Side-chain edits in a nanobody directed at a DUF1801 protein

A tryptophan on a loop, surrounded by other aromatic residues, marked the site on the target, a DUF1801 domain-containing protein from the Terrabacteria group. The binder was a 118-residue nanobody, numbered here sequentially rather than by an antibody scheme. Nothing was measured; all structures and outcomes were computed.

Target sequence: MAGGKPAVTPEHILTGHTPEIVDLANQLRGLVRAAAAELAETAYPVWHAIGYRHPAAGYVCGIFPYADHLKVYFEHGRFLPDPAGVLEGDGQQTRYVRIQDEDELAAKAPALADLVTAGIGFKN

Starting nanobody: QVQLQESGGGLVQPGGSLRLSCAASGSISSLDARGWYRQVPGKERELVATISFDGNTTFADSARGRFTISRGNAKNTVYLQMNNLKPEDTAVYYCWSKSFSSSTPSTWGQGTQVTVSS

Backbone model:
């Protein structure tokens, strides 16, 4: 390990989680990347989260892993179209999608991709 | 805009305890992180402890095991419980807030002095 201090990575955020949660998180990371390749991925250790920023629109969403599920938070989720009804929460503008297992991820994946795209367009 | 106000600082003997409070008012993000930094004159502010909106905590090595951080019932007040205080804990303690979006700057309180007499 030559050179400067190591950066915090998404893999560091996932350290200590079960293999099932790590696998779901990595599938979600792939889904977000496939939906919008221009998003910059950053680890946020204070929030214990992996966040996604668009160069023009700013922060769009984040993956928050927990012991037995994940939440994908959308900054302006209250205002995004949600015809599948996957958004939860009662924050002033922030909403999330809960993912507990592979079946739930598969069922919600198209809606999540649409929400990522809509979140980018909302901020513009 | 969020505004932060600290209280609870003071003079204490080594081995003693203090509880700092930080009240927040104004526009508080639902995905906020709150916490405490401290500063000795002539040095940069250093992290002491943080707590995220959903209860994730981080601690500096010097604080781990002696300090705890918590939110009040209404979630707009954050507490730092400092136990087994040592002379090297003497500093101005600043409460701190930041939104998840990180494009907004950190918000700081005005600071409260903690002095641990040797």
């Amino acid at each position: 390990m030559a050179g400067g201090k190591p950066a915090v990575t998404p893999e560091h955020i996932l350290t200590g989680h079960t293999p099932e949660i790590v696998d779901l998180a990595n599938q979600l990371r792939g889904l977000v990347r496939a939906a919008a390749a221009e998003l910059a991925e950053t680890a946020y250790p204070v929030w214990h989260a992996i966040g996604y920023r668009h160069p023009a629109a700013g922060y769009v969403c984040g993956i928050f892993p927990y012991a037995d599920h994940l939440k994908v938070y959308f900054e302006h989720g209250r205002f995004l179209p949600d015809p599948a009804g996957v958004l939860e929460g009662d924050g002033q503008q922030t909403r999330y999608v809960r993912i507990q297992d592979e079946d739930e991820l598969a069922a919600k994946a198209p809606a999540l991709a649409d929400l990522v795209t809509a979140g980018i367009g909302f901020k513009n | 805009q969020v505004q932060l106000q600290e209280s609870g600082g003071g003079l204490v003997q080594p081995g003693g305890s203090l509880r700092l409070s930080c009240a927040a008012s104004g526009s508080i993000s639902s995905l906020d992180a709150r916490g405490w930094y401290r500063q000795v004159p002539g040095k940069e502010r250093e992290l002491v402890a943080t707590i995220s909106f959903d209860g994730n905590t981080t601690f500096a090595d010097s604080a781990r095991g002696r300090f705890t951080i918590s939110r009040g019932n209404a979630k707009n007040t954050v507490y730092l419980q400092m136990n087994n205080l040592k002379p090297e804990d003497t500093a101005v303690y600043y409460c701190w807030s930041k939104s998840f979006s990180s494009s907004t700057p950190s918000t700081w309180g005005q600071g409260t002095q903690v002095t641990v007499s040797s």

In the starting model, target Trp47 lay among nanobody Ala33 (CDR1), Ser52 and Phe53 (CDR2), and Lys98 and Phe100 (CDR3), and hydrogen-bonded to the backbone of nanobody Leu31. Each mutant was made from and compared with the working design, the best nanobody up to that point.

The S103G mutant was predicted to retain about the affinity of the starting nanobody. Ser103 in CDR3 had only grazed target Tyr59, and glycine only grazed target Arg53, so little seemed to depend on this side chain. Nanobody Ser30 gained a hydrogen bond to target Thr94, but the edit was not kept.

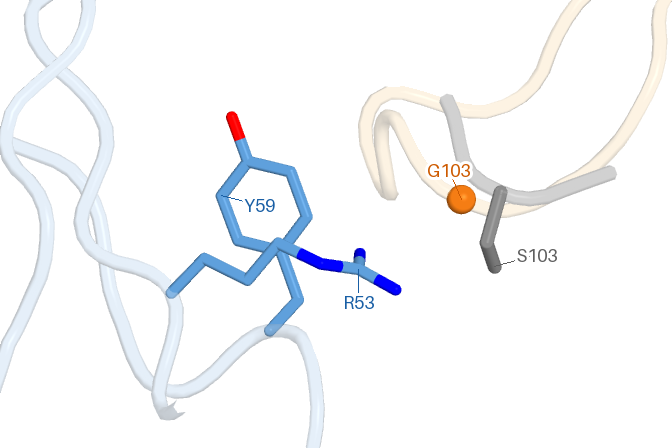
S103G beside target Arg53 and Tyr59, with the old side chain gray, the new residue orange and target residues blue. Here and below, any dashes link polar atoms that lie close in one sampled model; a bond that most other predictions lack is treated as absent in the text.

The predicted effect of F53W was much weaker binding. Phe53 had nestled against target Trp47, Phe64 and Tyr73, whereas the mutant could not be placed reliably. The larger indole may not have fitted among these rings.

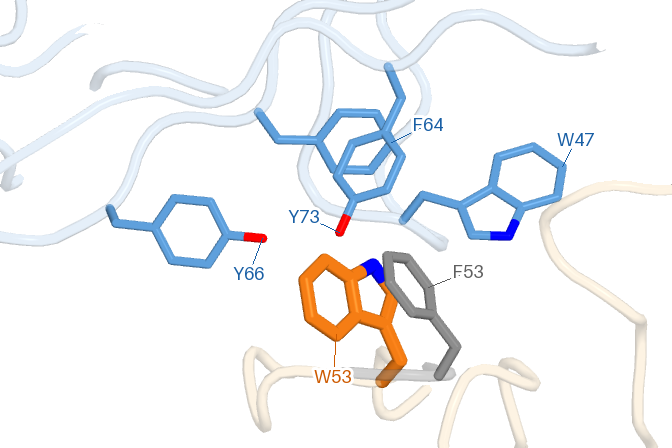
F53W with target Trp47, Phe64, Tyr66 and Tyr73.

With S30D, predicted affinity for the target improved. Ser30 in CDR1 had scarcely reached target Thr94. Aspartate lay against target Gly91, Gln92 and Thr94, hydrogen-bonding to the backbone of Gln92, Gln93 and Thr94 and to the Thr94 side chain. A carboxylate is well suited to accepting bonds from a loop's amides and hydroxyl, which probably explained the gain. Nanobody Phe100 also picked up contact with target Tyr59, and this mutant became the working design.

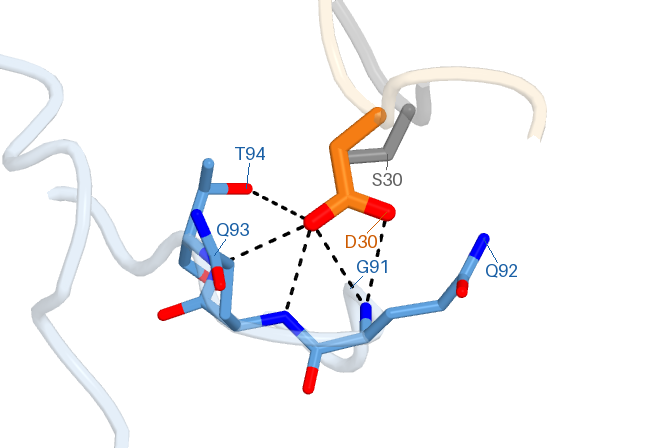
S30D with target Gly91, Gln92, Gln93 and Thr94.

T50Y with F53L, in short, was predicted to bind far worse. Tyr50 rested on target Val46 as threonine had, while Leu53 kept target Phe64 and Tyr73 but lost Trp47. Nanobody Asn56 lost its bonds to the backbone of target Pro45 and Val46, and Phe100 lost contact with target Ala49. A new salt bridge from nanobody Asp54 to target Lys71 did not compensate. This mutant alone could not apportion the blame between its edits.

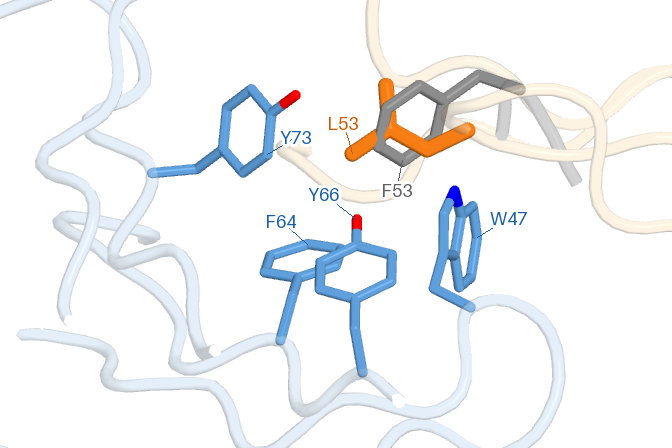
F53L with target Trp47, Phe64, Tyr66 and Tyr73.

The mutant carrying S99L and S102I was modelled to bind far less tightly than the working design. In CDR3, residue 99 remained at the fringe of target Trp47, and residue 102 exchanged a faint contact with target Arg53 for a closer one with Tyr44. These contacts did not explain the loss.

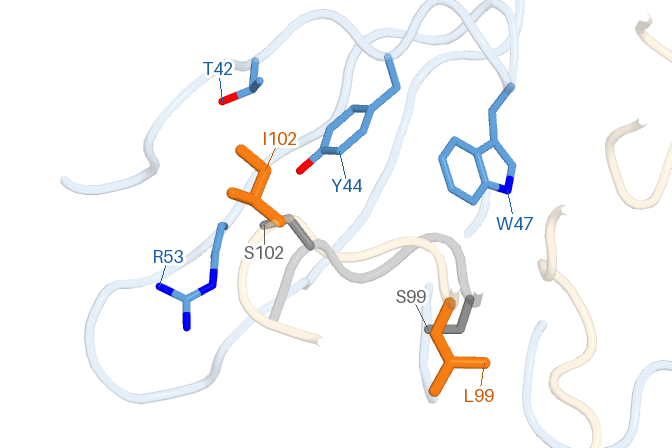
S99L and S102I with target Thr42, Tyr44, Trp47 and Arg53.

For L31F, predicted affinity was greatly diminished. Like leucine, Phe31 sat against target Tyr73 and Thr94 and kept the backbone bond to target Trp47, although nanobody Phe100 lost contact with target Ala49. The bulkier ring may have disturbed nearby packing, but the visible change was small for so large a drop.

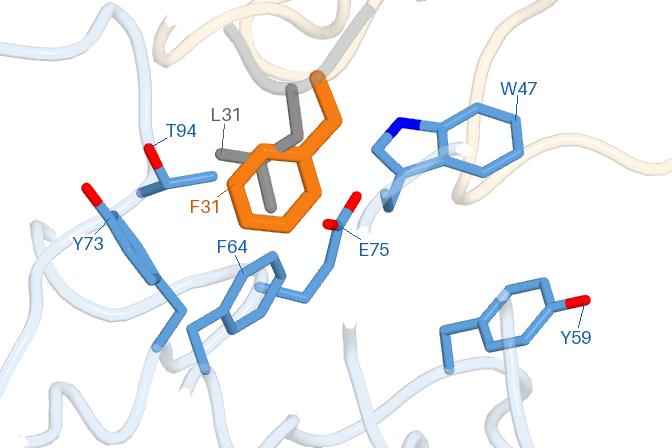
L31F with target Trp47, Tyr73, Thr94 and neighbouring residues.

The predicted effect of T50Y alone was much weaker binding. Tyr50 still met target Val46 and found no new partner, while nanobody Asn56 lost its bond to the backbone of target Pro45, perhaps because the ring displaced CDR2. Since this edit sufficed for a large loss, the separate cost of F53L in the earlier pair remained unknown.

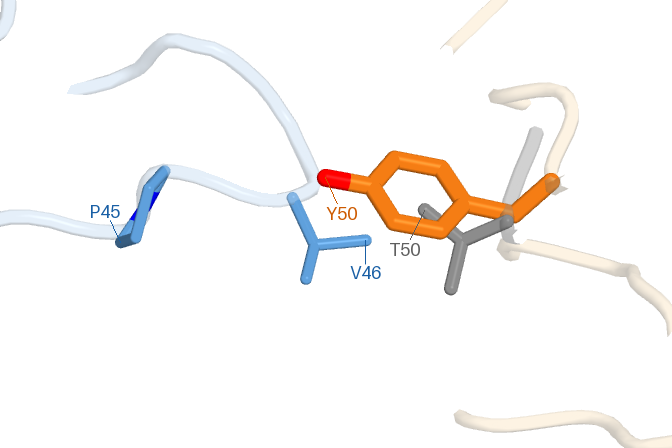
T50Y with target Pro45 and Val46.

With D30I, computed affinity worsened sharply. The model gave no dependable arrangement of the complex. Isoleucine's hydrocarbon side chain could not supply the hydrogen bonds that Asp30 had made with target Gln92 to Thr94, a plausible cause.

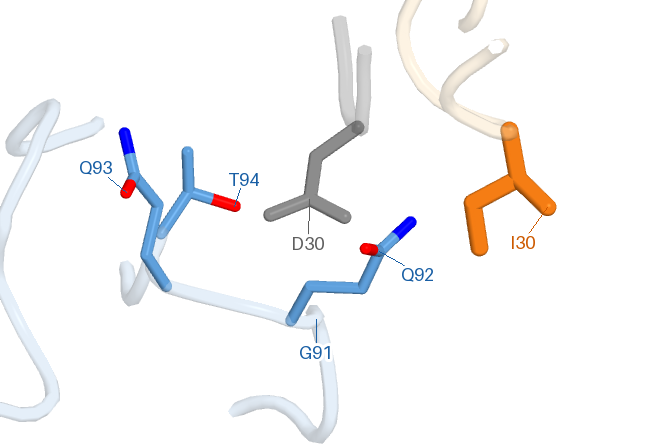
D30I laid onto the earlier design's pose, with target Gly91, Gln92, Gln93 and Thr94.

For F53Y with K98R, the prediction was far worse binding. Both original residues had bordered target Trp47, and the mutant's position on the target was uncertain. A hydroxyl introduced near target Phe64 and Tyr73, a broader charged group beside Trp47, or both could have been responsible.

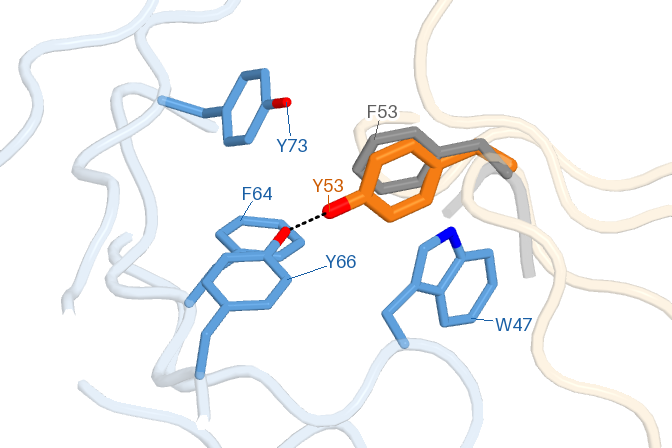
F53Y with target Trp47, Phe64, Tyr66 and Tyr73.

The S52Y mutant was predicted to hold the target far less tightly than the working design did. The small Ser52 had lain directly against target Trp47, probably leaving no room for a phenol ring. No trustworthy complex emerged in which to check this.

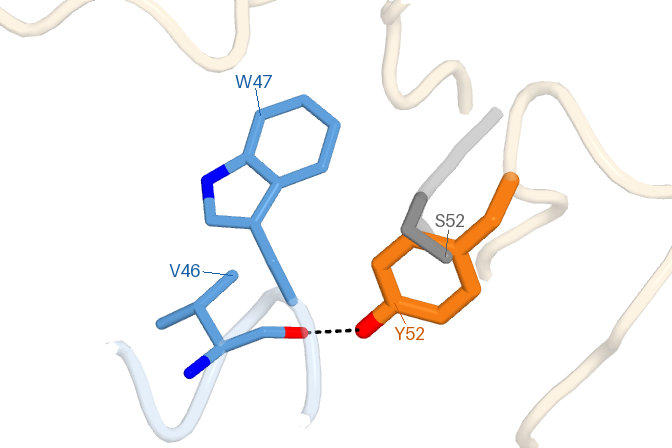
S52Y with target Val46 and Trp47.

For N56Y with S99R, predicted affinity rose above that of the working design. Tyr56 gave up asparagine's bonds to the backbone of target Pro45 and Val46, but stayed against target His48 and added a hydrogen bond to it. Where Ser99 had merely brushed target Trp47, the long, positively charged Arg99 formed a salt bridge with target Glu75. Nanobody Ser101 also gained packing and a hydrogen bond with target Tyr44. Either edit or both might have brought the benefit, and both joined S30D in the working design.

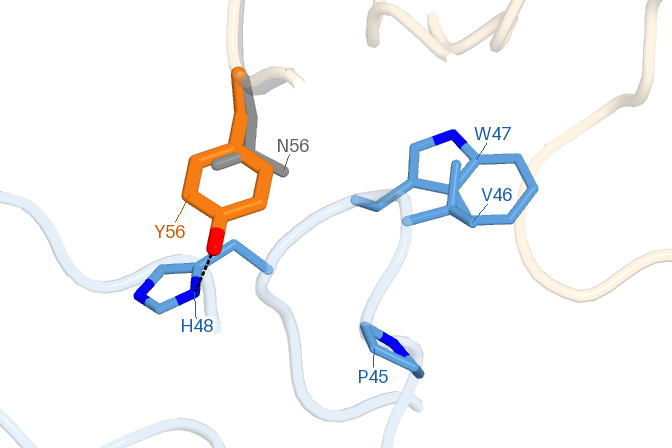
N56Y with target Pro45, Val46, Trp47 and His48.

The computed effect of the reversion D30S was weaker binding. Serine kept a hydrogen bond to target Thr94 but lost aspartate's packing and its bonds to the loop backbone. A new contact between nanobody Phe100 and target Gly62 did not make up for this, suggesting that Asp30 still contributed alongside Tyr56 and Arg99.

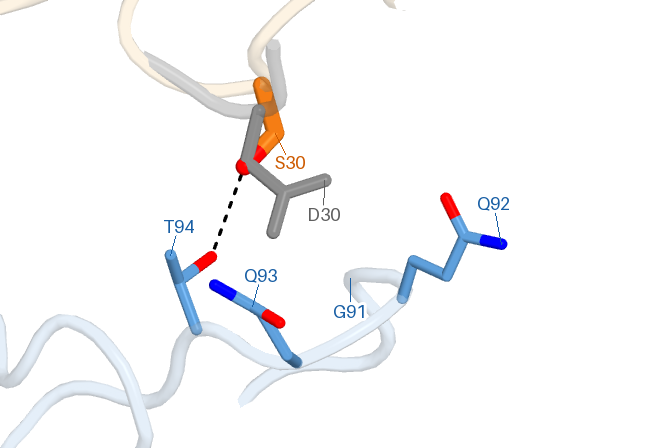
D30S with target Gly91, Gln92, Gln93 and Thr94.

With S52N and F100W, modelled affinity worsened. Asn52 stayed against target Trp47 and added a bond to its backbone, and Trp100 covered the same target residues as phenylalanine: Tyr44, Trp47, Ala49, Gly51, Tyr59 and Phe64. However, nanobody Ser101 lost its hold on target Tyr44 and its backbone bond to target Arg53. The larger ring may have shifted its neighbour, although neither edit was tested alone.

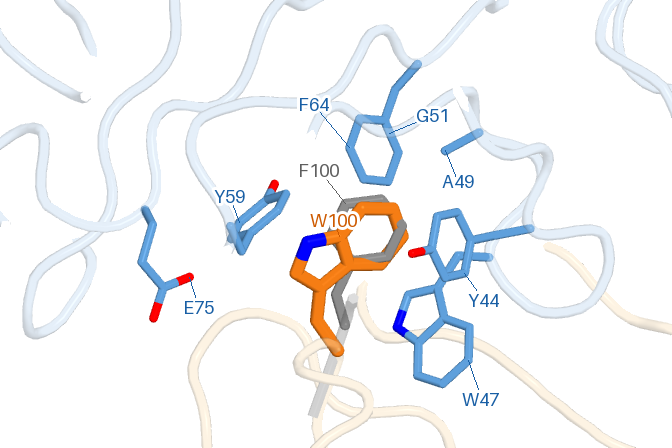
F100W with target Tyr44, Trp47, Ala49, Gly51, Tyr59, Phe64 and Glu75.

A33F, in brief, was expected to bind far worse. The methyl group of Ala33 had touched target Trp47, and the mutant yielded no convincing placement. A phenyl ring probably took up space that the tryptophan needed.

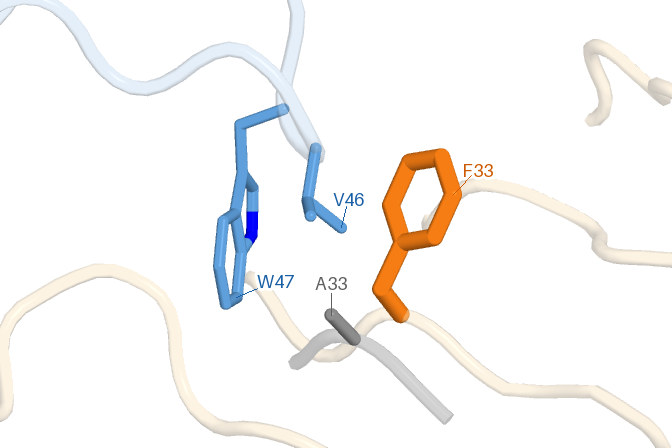
A33F with target Val46 and Trp47.

The D30W mutant was computed to bind much less tightly than the working design. Trp30 leaned on target Tyr73 and Gly91 but made none of aspartate's hydrogen bonds. Added aromatic surface was apparently a poor substitute for a polar match to the loop.

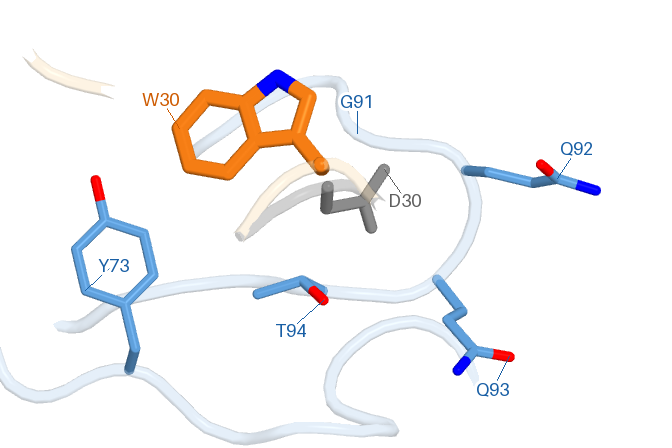
D30W with target Tyr73, Gly91, Gln92, Gln93 and Thr94.

The best design overall carried S30D, N56Y and S99R. It was predicted to bind far better than the starting nanobody, and its interface was modelled with confidence.

Final nanobody: QVQLQESGGGLVQPGGSLRLSCAASGSISDLDARGWYRQVPGKERELVATISFDGYTTFADSARGRFTISRGNAKNTVYLQMNNLKPEDTAVYYCWSKRFSSSTPSTWGQGTQVTVSS

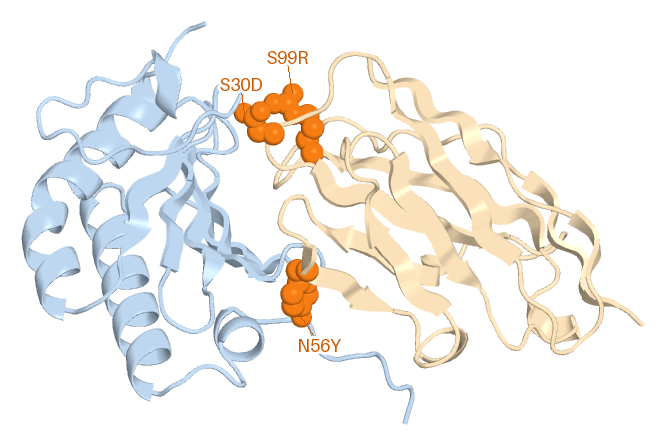
The whole final complex, with the target pale blue, the nanobody pale orange and the side chains that differ from the start as orange spheres.

Taken together, the predictions favored a binder that enclosed target Trp47 with small residues at positions 33 and 52, lysine at 98, and phenylalanines at 53 and 100 reaching the surrounding aromatics. Around that core they favored specific polar partners. The clearest was aspartate at 30 for the target's Gly91 to Thr94 loop. Tyrosine at 56 for target His48 and arginine at 99 for target Glu75 were supported as a pair. The predictions disfavored larger aromatic side chains at binder positions 31, 33, 50, 52 and 53, and hydrophobic replacements for Asp30.